Antibody Fv variants against 3-dehydroquinate dehydratase 1

The target was 3-dehydroquinate dehydratase 1, with this sequence: MSNIIIVINGPNLNMLGKREPGIYGGKTLKDIENDCVNAGADLGFSVEFRQSNHEGVLVDWLHEAGERAAGVVINPGAYSHTSIALHDAIRAISTPVVEVHISNIHAREEFRHKSMVSPAAKGMICGFGPYGYVMALHALKNITA

The starting Fv, with heavy and light chains each numbered sequentially, was: VH: QVQLQESGPGLVKPSETLSLTCTVSGFFISNYSFHWVRQAPGKGLEWLGVIYYYGDTYYNTPFTSRLTISVDTSKNQFSLKLSSVTAADTAVYYCARKDKSTIKHWGQGTLVTVSS VL: EIVLTQSPDFQSVTPKEKVTITCRASQSIHGSLHWYQQKPDQSPKLLIKHADMLLSGIPSRFSGSGSGTDFTLTINSLEAEDAATYYCQQSFSYPLTFGQGTKLEIK

Co-folded model of the target and the binder:
Amino acid sequence: MSNIIIVINGPNLNMLGKREPGIYGGKTLKDIENDCVNAGADLGFSVEFRQSNHEGVLVDWLHEAGERAAGVVINPGAYSHTSIALHDAIRAISTPVVEVHISNIHAREEFRHKSMVSPAAKGMICGFGPYGYVMALHALKNITA
Amino acid sequence: QVQLQESGPGLVKPSETLSLTCTVSGFFISNYSFHWVRQAPGKGLEWLGVIYYYGDTYYNTPFTSRLTISVDTSKNQFSLKLSSVTAADTAVYYCARKDKSTIKHWGQGTLVTVSS
Amino acid sequence: EIVLTQSPDFQSVTPKEKVTITCRASQSIHGSLHWYQQKPDQSPKLLIKHADMLLSGIPSRFSGSGSGTDFTLTINSLEAEDAATYYCQQSFSYPLTFGQGTKLEIK
């Protein structure tokens, strides 16, 4: 049984800690990676942490996870709101996927209120900052137990 | 049976545009990504780019200004155009399809020679 | 860009011997490494995906191992039909890249 969790981050998340700290806080994506690796290890997971601005790459990583991972944590960035491709990729795999957003997307601009990803995902966590990633790892531990 | 077949002119003059079509059969091209890969005579494999069924493309860095990959879902085809070719573009050109997460299905390849 | 370096470039081998081919990535690609076989005048054929997953229909004498930056393709008892060029390929990030190839010939 695989113990690999792939944590996938969408567009602009490579800029965390440098832009809009009032919305996202001061943690960098590397800080979040370290949090995920450490929390994952405590849960018995091997965490692979990835980021891309390219929709096709995110699709490809979801397909890979379907073949070798026990679960996925995905923060789709802006693609959460527009990507039928991510929706369909998640539906094409049996691997559980938990969607994460650092901010509460329902408290932001109207165009951020809907996720194309969440209907295909096992669940969604938003508004708890970087800790939402760790919450998602715990959720996956419970789902895969 | 998944089948891919490259077609196009085997000879292209320098500075002109190389144009190839990949015709696919045994499946509809919806929900797949398609790749072009080339191999110069006696050399290794070189990835050129990908197109997703919904139209997005990604090209290898040296080709970003010269390469266009497109899809025609009504004809079950995708295409490659490489502009401003030189002798260095002489190669066997392969079209290929991803199976789940890896490139698995390849056409038989077509040799394109760039010569005066 | 992720560079894949294969070793050796060329090997002349006797049938029934064990052959080992290595592929080293310039940065970690986790398990996103695949192996292809290409015979003369043929298109590449996928042998192994995700470092160690043998495709259906590929002889069990082929196996793969590795993770991170160092990967190995093994042919445990070489057959005459295994004379070919072998390529590793990474799918971790664009651009997708191949190793330079390893040519195996039969003595």
């Amino acid at each position: 049984m695989s113990n690999i969790i792939i944590v996938i981050n969408g567009p602009n998340l490579n800029m965390l800690g440098k832009r809009e700290p009032g919305i996202y806080g001061g943690k960098t994506l590397k800080d979040i990676e370290n949090d995920c690796v450490n929390a994952g290890a405590d849960l018995g997971f091997s965490v692979e942490f990835r980021q891309s601005n390219h929709e096709g790459v995110l699709v490809d990583w979801l397909h890979e996870a379907g073949e070798r991972a026990a679960g996925v944590v995905i923060n789709p960035g802006a693609y959460s709101h527009t990507s039928i491709a991510l929706h369909d990729a998640i539906r094409a795999i049996s691997t559980p996927v938990v969607e994460v957003h650092i901010s509460n997307i329902h408290a932001r601009e109207e165009f951020r209120h809907k996720s194309m990803v969440s209907p295909a995902a096992k669940g969604m966590i938003c508004g708890f900052g970087p800790y939402g990633y760790v919450m998602a790892l715990h959720a996956l531990k419970n789902i895969t137990a | 049976q998944v089948q891919l077949q490259e077609s196009g002119p085997g000879l292209v003059k320098p500075s002109e545009t190389l144009s190839l079509t990949c015709t696919v059969s045994g499946f509809f091209i919806s929900n797949y990504s398609f790749h072009w890969v080339r191999q110069a005579p006696g050399k290794g494999l070189e990835w050129l780019g990908v197109i997703y069924y919904y139209g997005d493309t990604y090209y290898n860095t040296p080709f970003t200004s010269r390469l266009t990959i497109s899809v025609d879902t009504s004809k079950n085809q995708f295409s490659l155009k490489l502009s401003s070719v030189t002798a260095a573009d002489t190669a066997v050109y392969y079209c290929a399809r991803k199976d789940k997460s890896t490139i698995k299905h390849w056409g038989q390849g077509t040799l394109v020679t760039v010569s005066s | 860009e992720i560079v894949l370096t294969q070793s050796p470039d060329f090997q002349s081998v006797t049938p029934k011997e064990k052959v080992t081919i290595t592929c080293r990535a310039s940065q970690s690609i986790h398990g996103s490494l695949h192996w292809y076989q290409q015979k003369p005048d043929q298109s590449p054929k996928l042998l192994i995906k995700h470092a160690d997953m043998l495709l259906s229909g590929i002889p069990s004498r082929f196996s793969g191992s590795g993770s991170g930056t160092d990967f190995t393709l093994t042919i445990n008892s070489l057959e005459a039909e295994d004379a070919a060029t072998y390529y590793c390929q990474q799918s971790f990030s664009y651009p997708l890249t191949f190793g330079q190839g390893t040519k195996l010939e039969i003595k």

Nothing was measured in the lab: every structure was predicted, and every outcome was judged from the computed interface.

The first variant carried light S32W and ranked far worse than the start. In CDR-L1, the serine had made a hydrogen bond to E64, on a target helix. With tryptophan there, the Fv could not be placed on the target with confidence, so there were no new contacts to read. The large ring probably did not fit a spot that had held a small hydroxyl against a carboxylate. The start remained the incumbent.

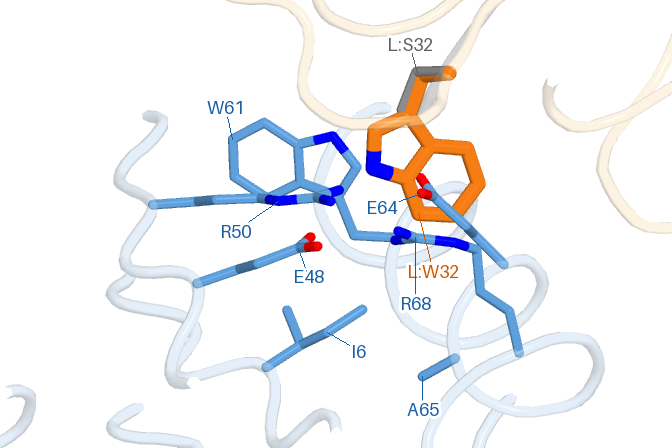
Light S32W laid onto the earlier design's pose, with the old side chain in gray, the new one in orange, and target residues including R50, W61, E64 and R68 in blue. Dashes in these pictures mark polar contacts in a single prediction; a bond that most other predictions lack is treated as absent in the text.

Light H30V, in the same loop, also ranked far worse than the incumbent. The histidine had rested against E48 on a target strand, whereas the valine variant had no reliable predicted binding position. A short, branched, nonpolar side chain may have been a poor substitute for a flat polar ring beside this charged stretch of the target.

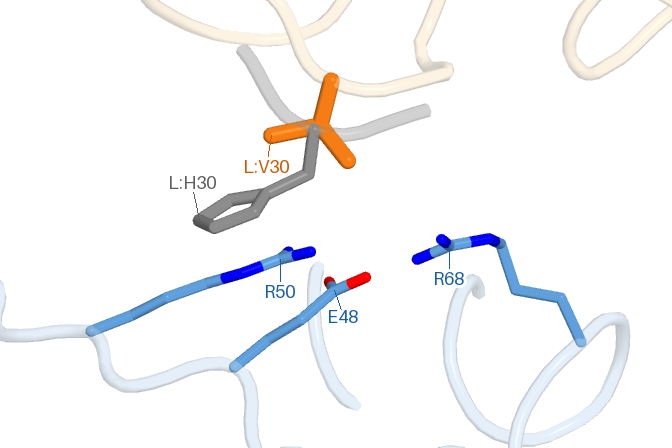
Light H30V, shown with target residues E48, R50 and R68.

With light H30Y, the design ranked better and became the incumbent. Tyrosine kept the histidine's contact with target E48, lay against R50 as well, and formed a hydrogen bond to the backbone of F49 between them. The likely advantage was that it preserved a flat ring while carrying a polar group farther out, within reach of the strand's main chain. Aromatic rings also tend to sit well against arginine side chains.

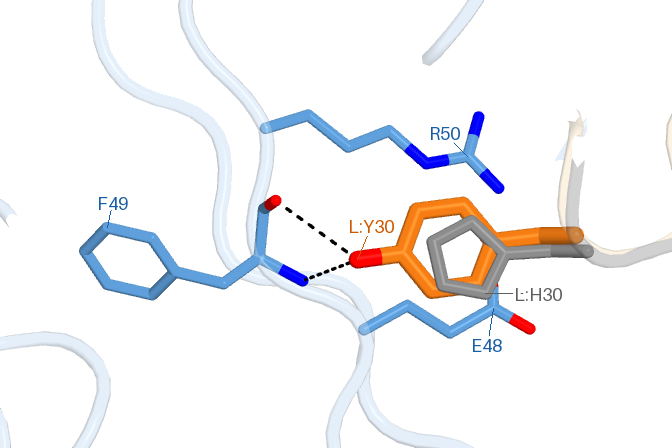
Light H30Y beside target residues E48, F49 and R50.

The swap light F92W ranked far worse than the new incumbent and was dropped. The phenylalanine, in CDR-L3, had sat against target R50 and W61, with its backbone hydrogen-bonded to W61. No trustworthy arrangement of the complex emerged for the tryptophan variant. Both residues are aromatic, so size or shape was the more plausible problem: a fused ring may not have fitted without displacing the loop.

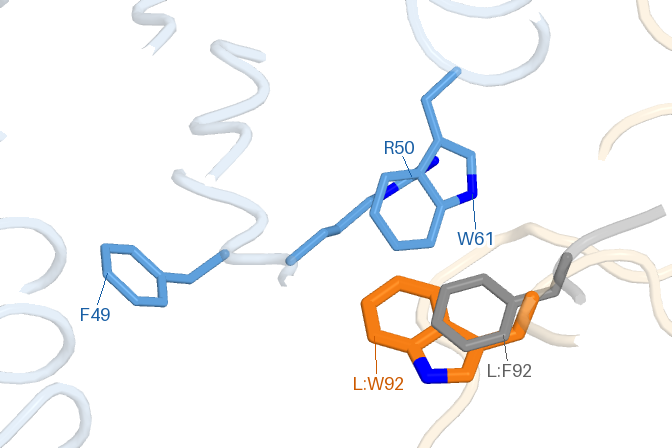
Light F92W with target residues F49, R50 and W61.

Heavy N31Y, in CDR-H1, left the ranking about the same. The asparagine had only grazed target D88, and the tyrosine made fuller contact with it. That extra contact brought no evident benefit, perhaps because a ring gains little from simply lying against a carboxylate. The incumbent kept its asparagine.

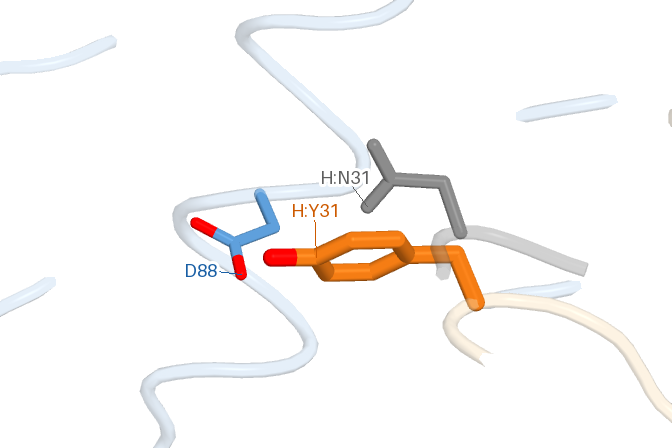
Heavy N31Y next to target residue D88.

The variant with light Y30L ranked far worse. Tyrosine had engaged target E48, R50 and the backbone of F49, while leucine left the placement of the Fv uncertain. Leucine is longer than valine, but it likewise has neither a ring nor a side-chain group that can form a hydrogen bond. Taken together, the residues tried here suggested that the strand favored a polar aromatic partner over plain hydrophobic bulk. Light Y30 stayed.

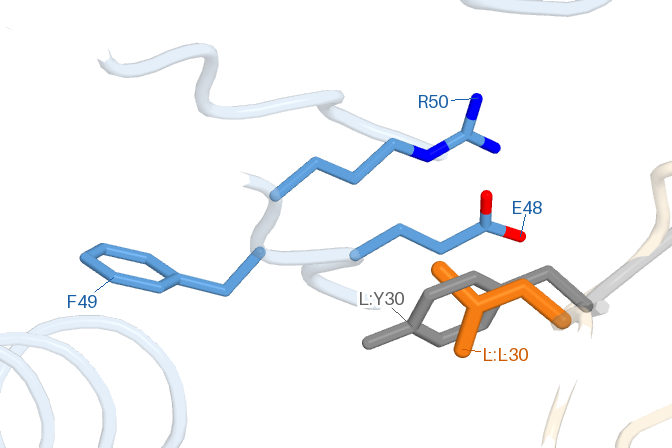
Light Y30L, drawn with E48, F49 and R50 of the target.

Light S32N ranked far worse too, and the serine was retained. The incumbent's hydrogen bond from this position to target E64 could not be compared with anything, because the variant gave no dependable model of the complex. Asparagine is polar and can donate hydrogen bonds, so polarity alone was apparently not enough. Alongside the tryptophan result, this pointed to a need for a compact side chain with its donor close to the backbone.

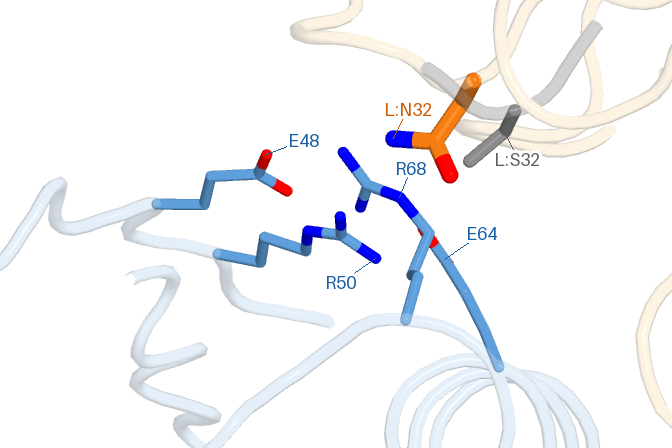
Light S32N among target residues E48, R50, E64 and R68.

Next came light Y94I, in CDR-L3, which ranked far better and took over as the incumbent. The tyrosine had leaned on target V57 and formed a hydrogen bond to D60. Isoleucine kept the V57 contact and gave up the bond. Elsewhere, heavy Y58 came to rest against target G56, while light H50 lost both its hydrogen bond and its packing with target E67.

A compact aliphatic side chain is a natural partner for valine, and it may have let the Fv settle more comfortably against the helix. Target D60 also had partners in heavy Y52 and heavy K98, which could explain why the tyrosine's bond was dispensable. Losing hydrogen bonds did not, by itself, mark a poorer design.

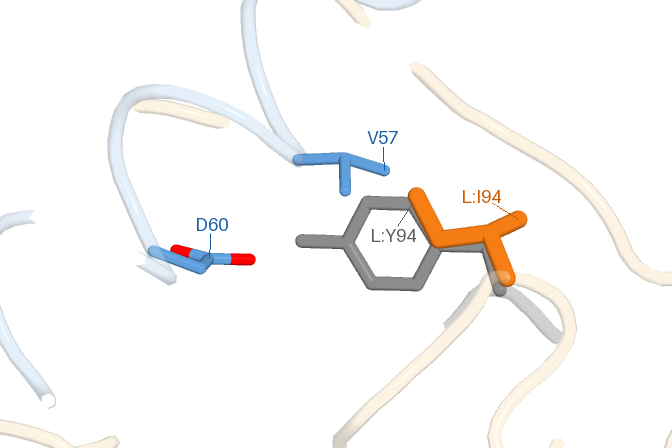
Light Y94I with target residues V57 and D60.

Heavy D99H and heavy S101Y, made together in CDR-H3, ranked far worse than the incumbent. Heavy D99 had brushed target E67, and the histidine found no consistent contact. Heavy S101 had nestled against target H63 and E64, with both its backbone and its side chain hydrogen-bonded to E67; the tyrosine merely lay against E67. Heavy K98 gained packing with target D60 and light H50 regained its bond to target E67, but these did not compensate. Loss of the serine's close fit was a plausible cause, although the pairing prevented assigning the result to either swap. Neither was kept.

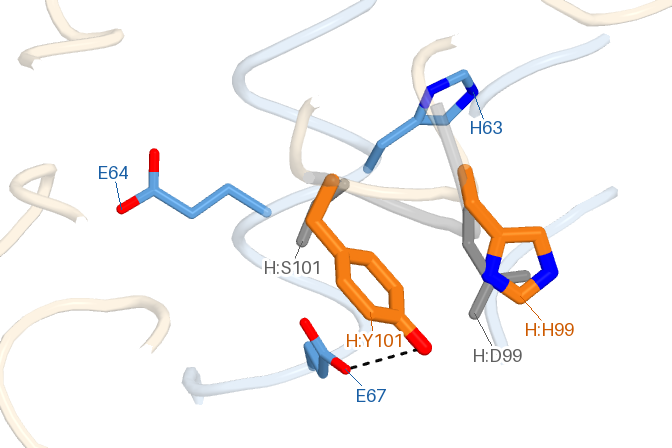
Heavy D99H and heavy S101Y, shown with target residues H63, E64 and E67.

On its own, heavy S101T also ranked far worse. Threonine still touched target H63 and E64, and it both pressed against E67 and hydrogen-bonded to it, but the bond from its backbone to E67 was gone. Farther off, heavy Y53 lost a hydrogen bond to target D88 and heavy K98 lost one to target H63, while light H50 recovered its bond to E67. The added methyl group seemed enough to shift the loop and disturb bonds beyond it, which implied very little spare room. The incumbent was unchanged.

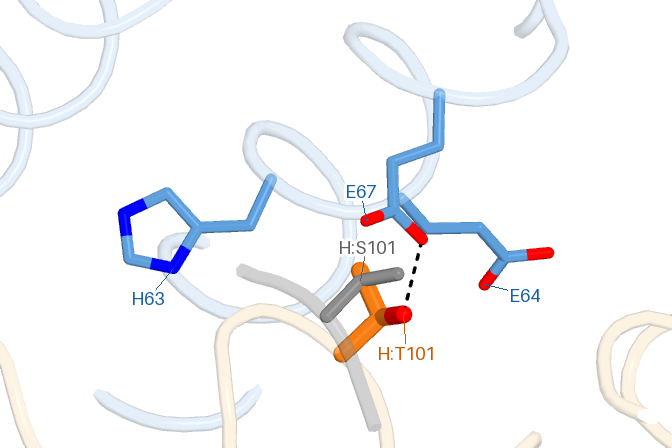
Heavy S101T beside H63, E64 and E67 of the target.

A variant combining heavy F28D and light S93D ranked better, and both swaps were carried forward. Heavy position 28, in CDR-H1, had no stable contact with the target as either phenylalanine or aspartate. Light position 93, in CDR-L3, went from no lasting contact to a glancing one with target V57, and its neighbor light I94 gained a contact with target H54. These small changes did not clearly explain the gain. A subtle repositioning of CDR-L3 was possible, but neither swap was tested alone.

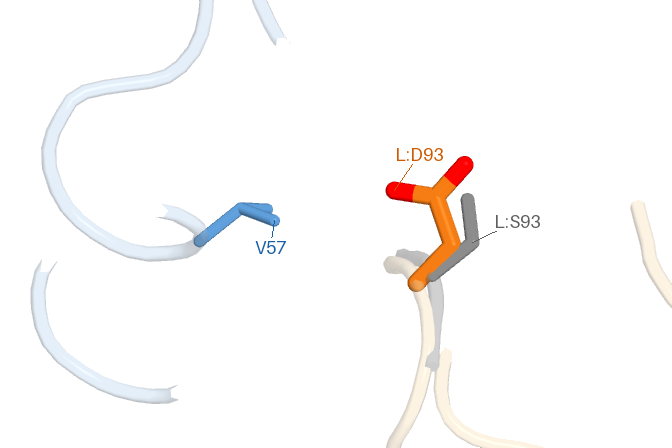
Light S93D near target residue V57.

Light F92Y ranked about level with this incumbent. Like phenylalanine, the tyrosine lay against target R50 and W61 and kept the hydrogen bond from its backbone to W61. The added hydroxyl found no new partner. Given the earlier tryptophan result, the site appeared to suit a single six-membered ring, with or without a hydroxyl. Phenylalanine remained in place.

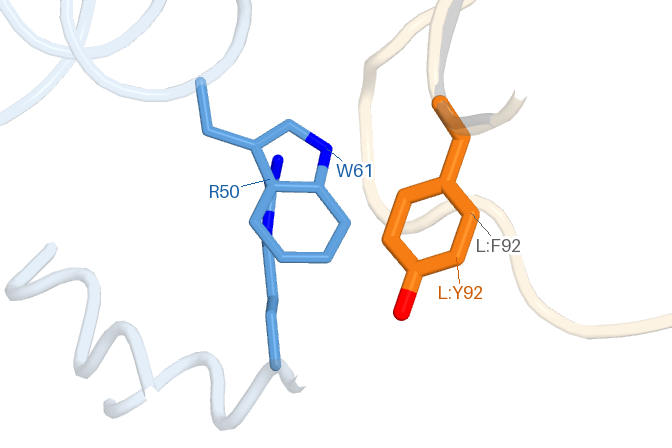
Light F92Y with target residues R50 and W61.

The swap heavy S101Q ranked far worse and was not kept. Serine had fitted against target H63 and E64 and bonded to E67, whereas glutamine contacted D60 and E64 and made no hydrogen bond to E67. Heavy K100 and light K49 both lost their packing against target E67, although light H50 gained some. The longer side chain probably could not put its polar end where the serine's hydroxyl had been. Every variant that enlarged this position had ranked far worse, consistent with a tight space against the helix.

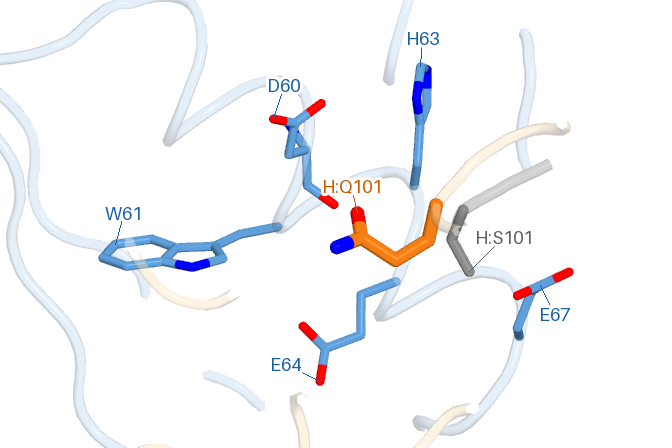
Heavy S101Q among target residues D60, W61, H63, E64 and E67.

Heavy Y58N together with light S32T made essentially no difference to the ranking. In CDR-H2, heavy Y58 had lain against target G56 and hydrogen-bonded to its backbone, while the asparagine only skimmed target H54. Nearby, heavy Y52 lost its hydrogen bond and packing with target D60. On the light chain, threonine preserved the serine's bond to target E64 and added close contact with that residue.

Threonine was thus tolerated, at least in this pairing, where tryptophan and asparagine had not been, which fitted a preference for a small hydroxyl-bearing residue. Both swaps might have been neutral, or a gain from one might have offset a loss from the other. The incumbent took neither.

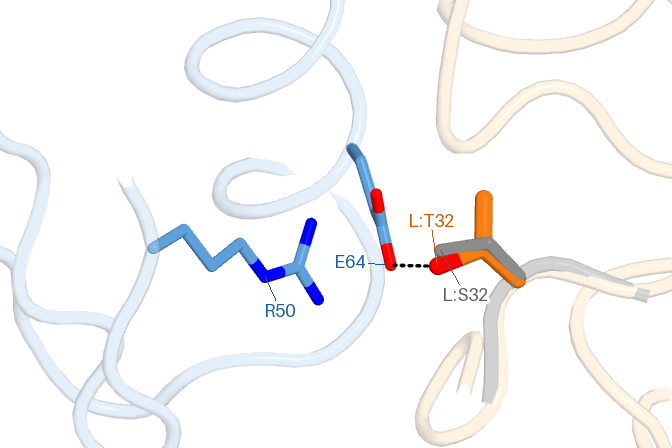
Light S32T, shown with target residues R50 and E64.

Heavy K100Y, in CDR-H3, ranked worse than the incumbent. Lysine and tyrosine each lay against target E67, so the contacts alone did not account for the difference. Although the lysine made no salt bridge in the model, its positive charge may have suited a helix face carrying D60, E64 and E67. The lysine was retained.

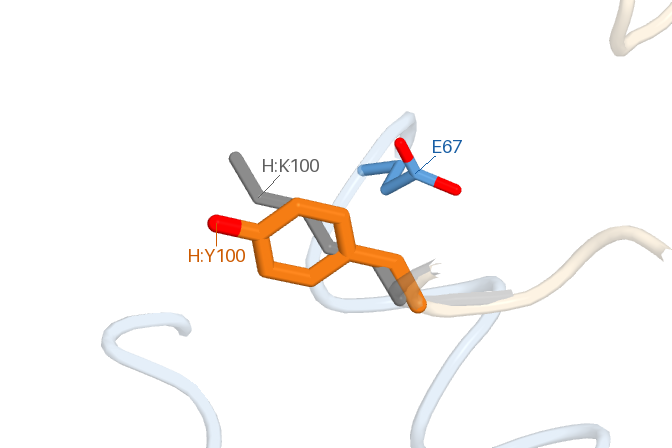
Heavy K100Y next to target residue E67.

The best design overall carried light H30Y, light Y94I, light S93D and heavy F28D. It ranked far better than the start, and its interface was predicted with confidence. Its sequence was: VH: QVQLQESGPGLVKPSETLSLTCTVSGFDISNYSFHWVRQAPGKGLEWLGVIYYYGDTYYNTPFTSRLTISVDTSKNQFSLKLSSVTAADTAVYYCARKDKSTIKHWGQGTLVTVSS VL: EIVLTQSPDFQSVTPKEKVTITCRASQSIYGSLHWYQQKPDQSPKLLIKHADMLLSGIPSRFSGSGSGTDFTLTINSLEAEDAATYYCQQSFDIPLTFGQGTKLEIK

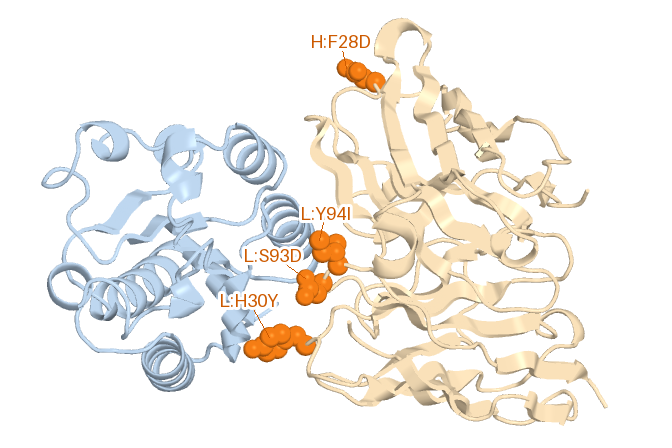
The whole final complex, with the target in pale blue, the binder in pale orange, and the side chains that differ from the start as orange spheres.

Against this target, the predictions favored rings of the appropriate size along the strand from E48 to R50. Light position 30 did best as tyrosine, which reached the backbone of target F49, and light position 92 took phenylalanine or tyrosine against target R50 and W61. Beside target V57, isoleucine at light position 94 was strongly preferred to tyrosine. Aspartates at heavy position 28 and light position 93 were favored as a pair, for unclear reasons.

Along the acidic helix, the predictions favored small hydroxyl side chains with lysines nearby: serine at heavy position 101 for target E67, serine or possibly threonine at light position 32 for target E64, and lysine over tyrosine at heavy position 100. The modelled interface also included salt bridges from heavy K98 to target D60 and from the framework residue light K49 to target E67. Heavy Y52, Y53 and Y54 covered target G56, D60, A85 and D88 between them, and light H50 and M53 met target R68, but these residues and the salt-bridging lysines were never varied. The changes to avoid, by these predictions, were aliphatic residues at light position 30, tryptophan at light position 92, tryptophan or asparagine at light position 32, and anything larger than serine at heavy position 101.